Researcher: The target is the addiction module toxin RelE from Actinoplanes.

Target sequence: MRLNSGVTRMNKQPDPTPATWTIEVCKTRAGREPFTTFLSSLNPYQRAIAATAIRTVLATRGHAVCETEWGKPLGKGLYEFRVRRTLAAICSEAGIEPPSGIPGGGRVLLRVFFVAYGDRIVLLLGGYNKGRDPSRFRQLREIRRARSILREFRRDQ

Starting minibinder: MDIEEEIEELIELVRKQRKRRSGRRSRNPRTRRFDFESAEEFVESFESKEGGPSSDELFMLLFSLFLVTDSPEQIRRVIAVILRLDEEKEQ

Predicted complex (target, then binder):
């Protein structure tokens, strides 16, 4: 405002890249949210990593994450968002000062399945903690589950 | 500061910074969208809930605030609250 002109404009550091992609969570026909169930299976450090990575990387880049190690196309429009970082590293890469007292936890290995559609929308289909269960059979099962969720979603559009 | 007080401050900061943004009014029944309007509705549902929100509901609220703010200071604060969430909860 003119009365307080400029007072709030003295930002000290660069802002994180704006989140130009809208994040949505897919609901099954029964109304369940597989991605939300995945988040509920995580401890607070893992949840913080997942949320921060989604906000600072996925919501800013959308499917372009697949041009980097953060993403992999799985075919037929399905994508995998790949989180392999500590929380401090995610914050540092995003230009965000990490909160003090971050646990000295290691990196986690999370996979989040998504599709991009509409006008810059990322639809989260589910995820799993690869660090807890790295088996190839689990990976193939989780990809198959994500494909089934996506197929149902598309059929009902 | 008490975790509930921290959450209330974050909600207020988001409210003060955000003007209602023009978004699509229609909602897809097969999705849950994280935008400013949805975050406001989410907050209102908790303010009327007896017994208060569960730990999972608090996390989803924090996730919603996370996605609707561009302030690096607010993002940092949300991270800090997420990390503390289960310290003060029974399950």
């Amino acid at each position: 405002m003119r009365l307080n002109s400029g007072v709030t404009r003295m930002n000290k550091q660069p802002d994180p890249t704006p989140a130009t992609w809208t994040i949505e969570v897919c609901k099954t026909r029964a109304g369940r949210e597989p991605f939300t169930t995945f988040l509920s299976s995580l401890n607070p450090y893992q949840r913080a990593i997942a949320a921060t990575a989604i906000r600072t990387v996925l919501a800013t880049r959308g499917h372009a994450v697949c041009e980097t190690e953060w993403g992999k196309p799985l075919g037929k429009g399905l994508y995998e968002f790949r989180v392999r970082r500590t929380l401090a590293a995610i914050c540092s890469e995003a230009g965000i000062e990490p909160p003090s007292g971050i646990p000295g936890g290691g990196r986690v290995l999370l996979r989040v399945f998504f599709v991009a559609y509409g006008d810059r929308i990322v639809l989260l289909l589910g995820g799993y903690n690869k660090g807890r269960d790295p088996s190839r059979f689990r990976q193939l099962r989780e990809i198959r589950r994500a494909r089934s969720i996506l197929r149902e979603f598309r059929r009902d559009q | 500061m008490d975790i509930e007080e921290e959450i209330e401050e974050l909600i207020e900061l988001v409210r003060k910074q955000r003007k209602r943004r023009s978004g699509r009014r229609s909602r897809n029944p097969r999705t849950r969208r994280f935008d400013f309007e949805s975050a406001e509705e989410f907050v209102e549902s908790f303010e009327s809930k007896e017994g208060g929100p569960s730990s999972d509901e608090l996390f989803m609220l924090l996730f919603s605030l996370f996605l609707v703010t561009d302030s690096p200071e607010q993002i940092r604060r949300v991270i800090a609250v997420i990390l503390r969430l289960d310290e003060e909860k029974e399950q």

Modeller: All structures and binding outcomes here are computed, with no measurements behind them.

Researcher: The first step edits the binder with R20G and F66L. R20 has no lasting target contact, while F66, in helix 3, lies against target A51, T52 and R55. Is this likely to hurt the interaction?

Modeller: No, it is predicted to help, and both edits enter the parent, the design that later edits build on. L66 keeps target A51 and R55, including a backbone hydrogen bond to R55, while binder I79 takes over target T52. A smaller hydrophobic group may fit better here, though R20G could also contribute.

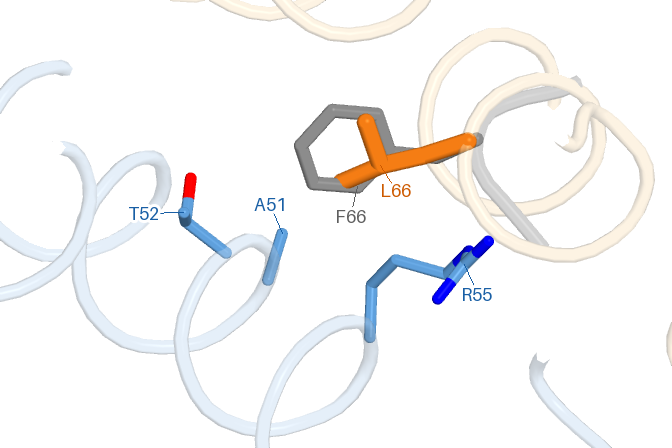
F66L beside target A51, T52 and R55, with the old side chain gray, the new one orange and target residues blue. Each close-up shows one of several predicted models, with close polar atoms joined by dashes; the description keeps to bonds found in a majority of the models.

Researcher: Next come L67E and I79N. L67 touches target I23 and R55; I79, in helix 4, touches target T52, L87 and P99. Is it true that binding would be unaffected?

Modeller: No, predicted binding drops sharply, so the parent stays. E67 leaves target I23 for A51, and N79 only grazes target I96. Polar groups probably suit these largely hydrophobic surfaces poorly, but the two effects cannot be separated.

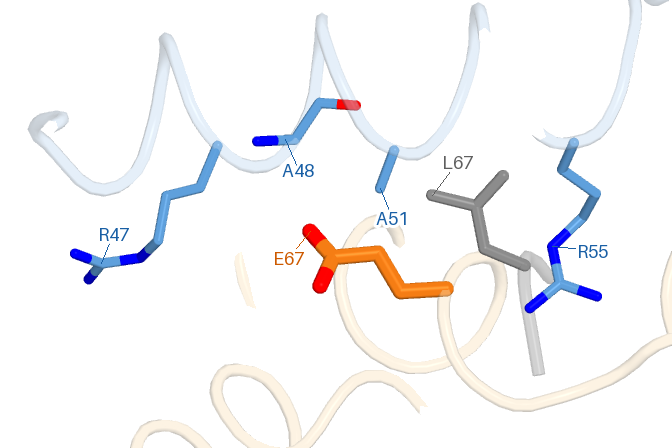
L67E near target A51 and R55, with the old binder overlaid on the new pose.

Researcher: F59 rests on target L39, R47 and A51, and L66 on target A51 and R55. Do F59Y and L66W leave binding better or worse than the parent's?

Modeller: Far worse in the prediction, so neither is kept. Y59 loses target A51 but hydrogen-bonds to the backbone of target R47, while W66 adds target T52. Tryptophan may be too bulky against this helix, though the contacts alone don't explain the loss.

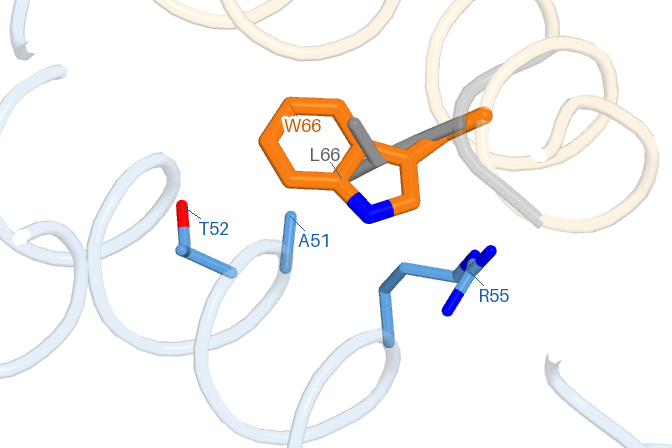
L66W beside target A51, T52 and R55.

Researcher: Describe the change in predicted affinity from R33K and L66R. R33, in the binder's strand, lies against target T22 and E24, and L66 against target A51 and R55.

Modeller: Predicted affinity falls steeply, and the parent stands. The binder docks differently, with R66 touching target I90 and forming a salt bridge with target E93, while K33 retains only target T22. A long, charged side chain plausibly fits badly where leucine sits, although R33K may share the blame.

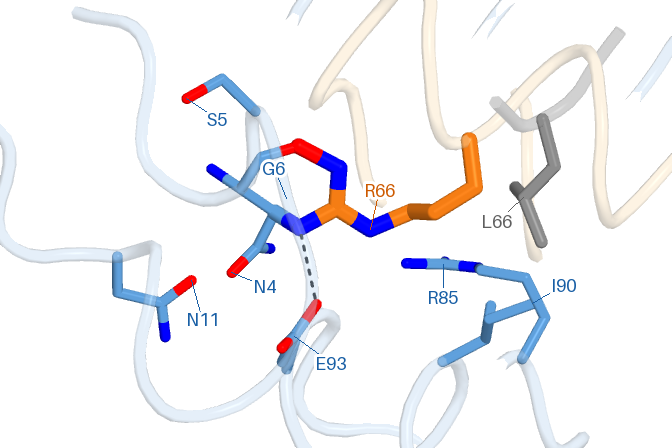
L66R near target I90 and E93, with the old binder overlaid on the new pose.

Researcher: Do R25L and D56R damage the interface? Loop residue R25 has no stable partner, and D56, in helix 3, forms a salt bridge with target R47.

Modeller: No, binding is expected to hold, though neither edit is adopted. R56 loses the salt bridge and merely brushes target T36 and S40, suggesting that this charge pair is dispensable.

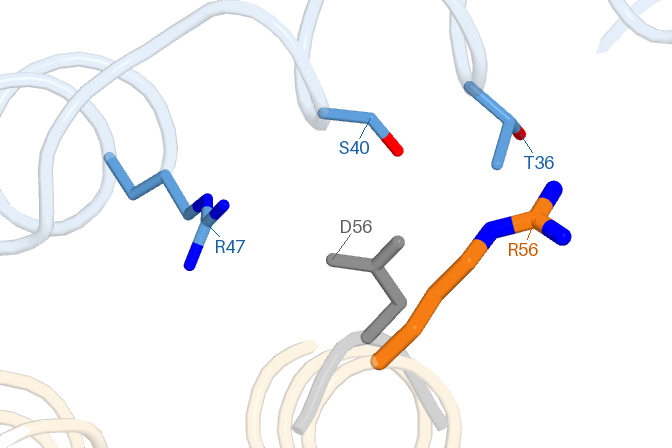
D56R with target T36, S40 and R47.

Researcher: S22, in a loop, and V43, in helix 2, make no persistent target contact. Are S22P and V43Y likely to hurt?

Modeller: No, they are predicted to help, and both join the parent. Neither new residue engages the target steadily, so contacts don't explain the gain. Proline might restrict the loop's motion, or tyrosine might improve the binder's own packing.

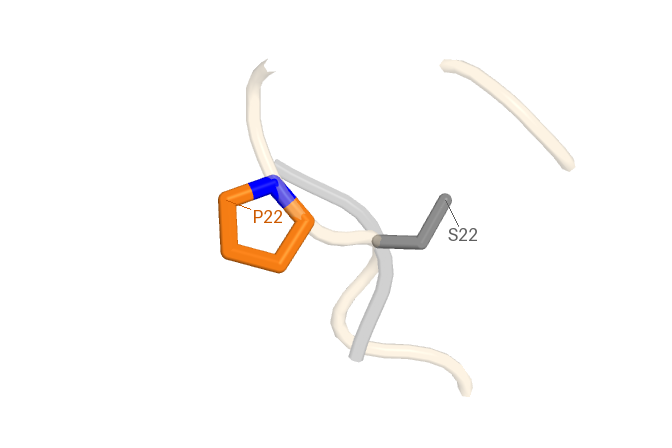
S22P, with no target residue close enough to draw.

Researcher: Would R32L and K49R leave binding unaffected? R32 pairs its backbone with target V25 and forms a salt bridge with target E33; loop residue K49 has no regular partner.

Modeller: Yes, predicted binding is essentially unaffected, and the parent remains. L32 gives up target E33 but keeps the backbone bond, which probably matters more than the charge.

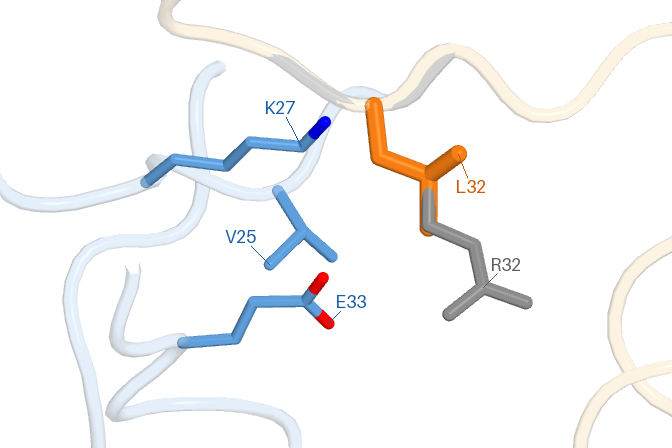
R32L with target V25, K27 and E33.

Researcher: R32 holds target V25 and E33, and I79 meets target T52, L87 and P99. Is binding better or worse with R32A and I79F?

Modeller: Much worse, as modelled, so both are discarded. The binder sits differently: A32 loses steady contact, and F79 lands among target V25, F35, L39, A51, I54 and L124. Alanine's weak preference for strands and phenylalanine's bulk could each unsettle the original arrangement.

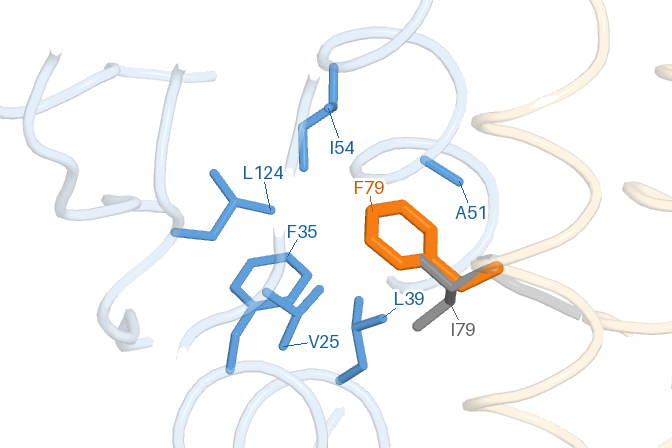
I79F among target V25, F35, L39 and I54, with the old binder overlaid on the new pose.

Researcher: How does predicted affinity change with F34L and L67W? F34 pairs its backbone with target I23 and touches target I23 and V25; L67 meets target I23 and R55.

Modeller: Predicted affinity falls, so the parent stays. L34 keeps the same partners, and W67 adds target I54 and A59. Touching more need not mean fitting better: tryptophan may crowd the site, or leucine may cover the target strand less fully.

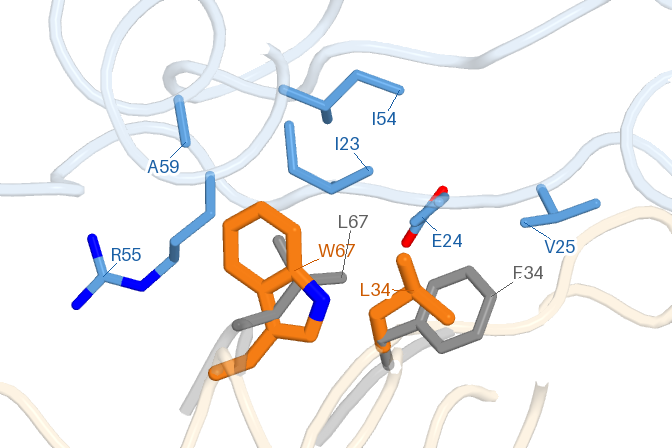
L67W and F34L with target I23, V25, I54, R55 and A59.

Researcher: Do T31V and D35N damage the interface? T31 hydrogen-bonds to target E24 and nestles against target L123 and F153; D35 has no lasting contact.

Modeller: No, modelled binding holds, and the parent is unchanged. V31 loses the hydrogen bond but still touches all three residues. Valine resembles threonine in shape, which seems more important here than the hydroxyl.

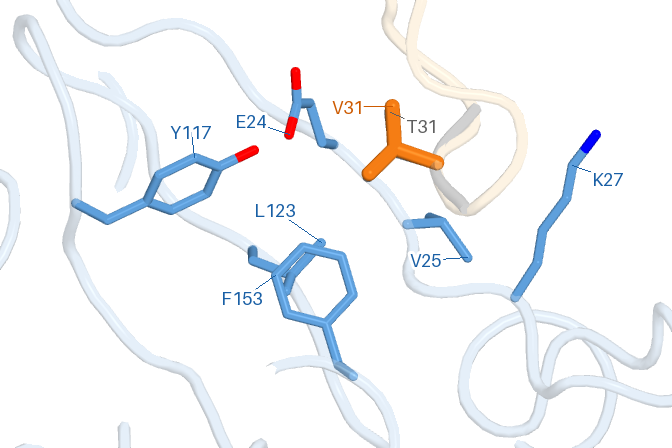
T31V with target E24, L123 and F153.

Researcher: In the binder's loops, R24 grazes target T22, while D86 touches target P44 and forms a salt bridge with target R47. Are R24Q and D86S likely to hurt?

Modeller: No, the predicted interaction stays about the same, and neither is carried forward. Q24 has no steady partner, and S86 keeps only target P44. This salt bridge also looks dispensable.

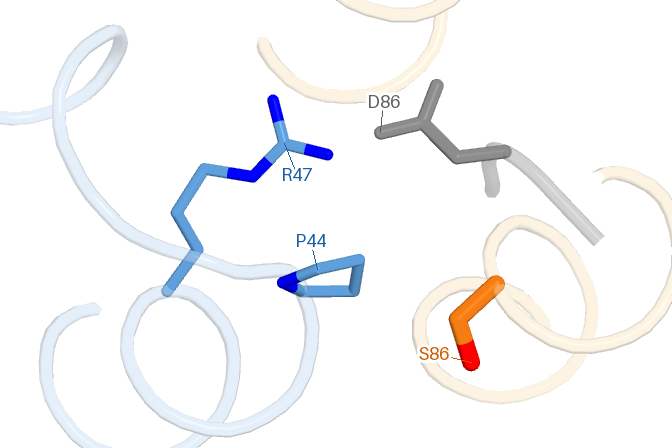
D86S beside target P44 and R47.

Researcher: R33 touches target T22 and pairs with the charge of target E24; L67 lies on target I23 and R55. Is it true that R33H and L67Q leave binding unaffected?

Modeller: Yes, essentially, according to the prediction, so the parent stands. H33 hydrogen-bonds to target E24, and Q67 still touches target I23, although binder F34 loses its backbone bond there. Neutral glutamine may preserve enough of leucine's packing.

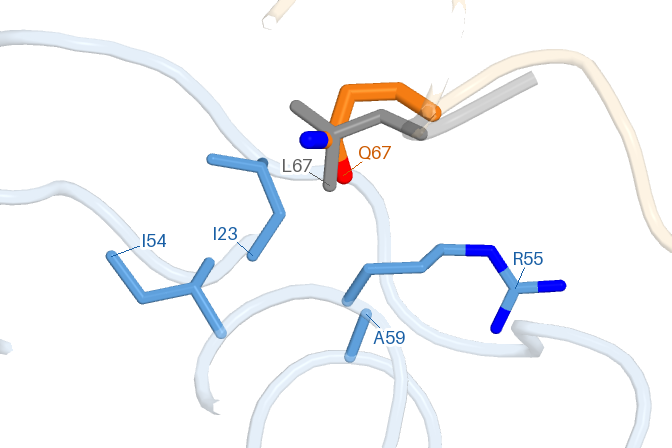
L67Q with target I23, I54, R55 and A59.

Researcher: S26 brushes target E24, and D56 now hydrogen-bonds to target S40 besides pairing with target R47. Is binding better or worse with S26Q and D56Q?

Modeller: Neither; computed binding looks about equal, and the parent remains. Q26 has no stable contact, while Q56 touches target S40 and hydrogen-bonds to the backbone of target T36. Again, binder position 56 appears not to need a negative charge.

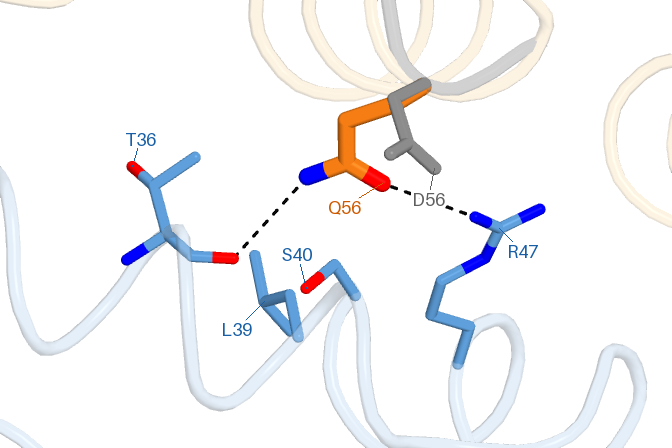
D56Q with target T36, S40 and R47.

Researcher: Describe the predicted effect of R24L and F59Y. R24 skims target T22, and F59 rests on target L39, R47 and A51.

Modeller: Predicted affinity holds steady, and neither edit is kept. L24 makes no lasting contact. Y59 retains all three partners and adds a hydrogen bond to the backbone of target R47. Its tolerance here points to L66W as the likelier cause of the earlier loss.

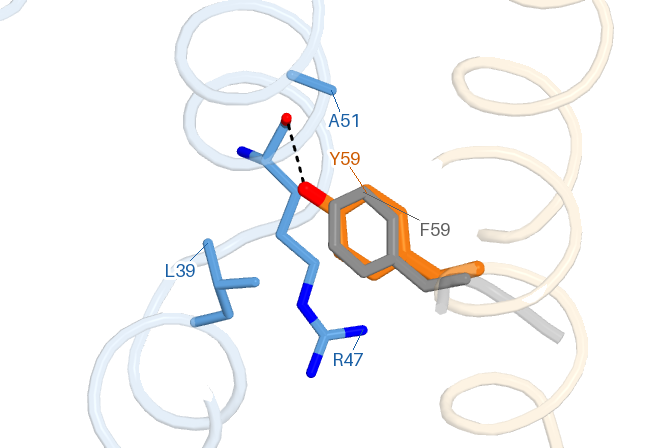
F59Y beside target L39, R47 and A51.

Researcher: Do I75L and I79R damage the interface? In helix 4, I75 touches target P16 and I96, and I79 touches target T52, L87 and P99.

Modeller: Yes, predicted binding suffers badly, so both are rejected. The binder shifts position, L75 loses steady contact, and R79 only grazes target I96 and E97. Burying arginine's charge in this mostly hydrophobic patch is probably costly, though I75L may contribute.

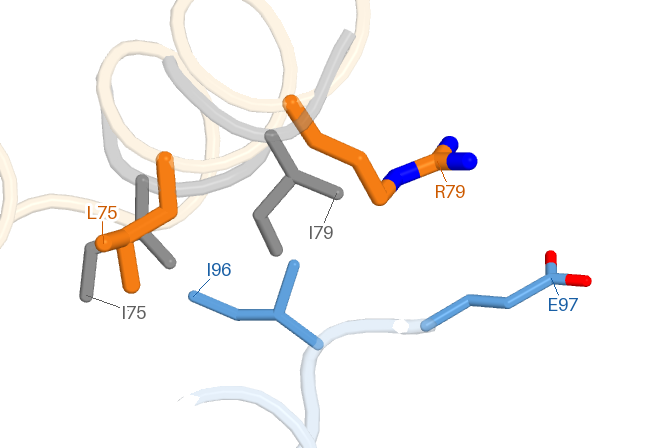
I79R and I75L near target I96 and E97, with the old binder overlaid on the new pose.

Researcher: Are I79F and L85M likely to hurt? I79 sits against target T52, L87 and P99, while L85 lightly touches target P44 and R47.

Modeller: Yes, they are predicted to hurt, and the parent stays. F79 gains target C91 and I96, but both it and binder L83 lose target L87. M85 just brushes target R47. The larger ring may disturb how helix 4 settles.

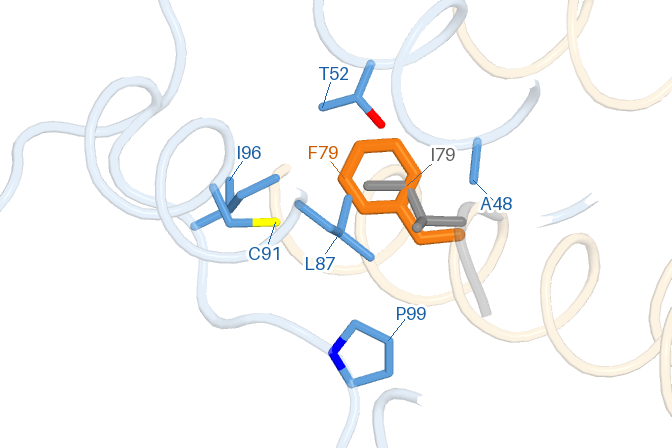
I79F with target T52, L87, C91, I96 and P99.

Researcher: Which design comes out best overall?

Modeller: The one carrying R20G, S22P, V43Y and F66L. It is predicted to bind better than the start, with a confidently modelled interface.

Final sequence: MDIEEEIEELIELVRKQRKGRPGRRSRNPRTRRFDFESAEEFYESFESKEGGPSSDELFMLLFSLLLVTDSPEQIRRVIAVILRLDEEKEQ

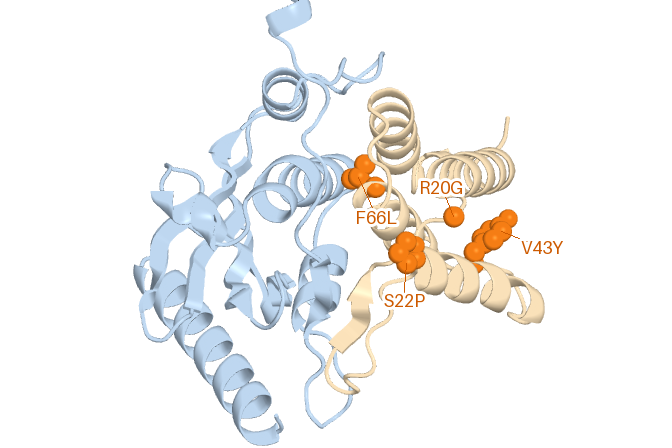
The final complex, with the target pale blue, the binder pale orange and side chains that differ from the start as orange spheres.

Researcher: What does this target want from a binder?

Modeller: The predictions favor a paired strand alongside two helices with hydrophobic faces. Binder R30, R32 and F34 make backbone bonds to target K27, V25 and I23, and R30 adds salt bridges to target E152 and D156. The strand tolerates valine at 31, leucine at 32 and histidine at 33.

Along the target helix bearing A51 and R55, the favored binder has phenylalanine or tyrosine at 59, leucine at 66, and leucine or glutamine at 67. Binder F63 also packs there, but is never varied. In helix 4, isoleucine at 79 suits target T52, L87 and P99, and every step replacing it lowers predicted binding. The salt bridges from binder D56 and D86 each seem optional.

The predictions argue against tryptophan at 66 or 67, arginine at 66, glutamate at 67, and polar, charged or aromatic replacements at 79. Because the edits come in pairs, these preferences for individual positions remain inferences.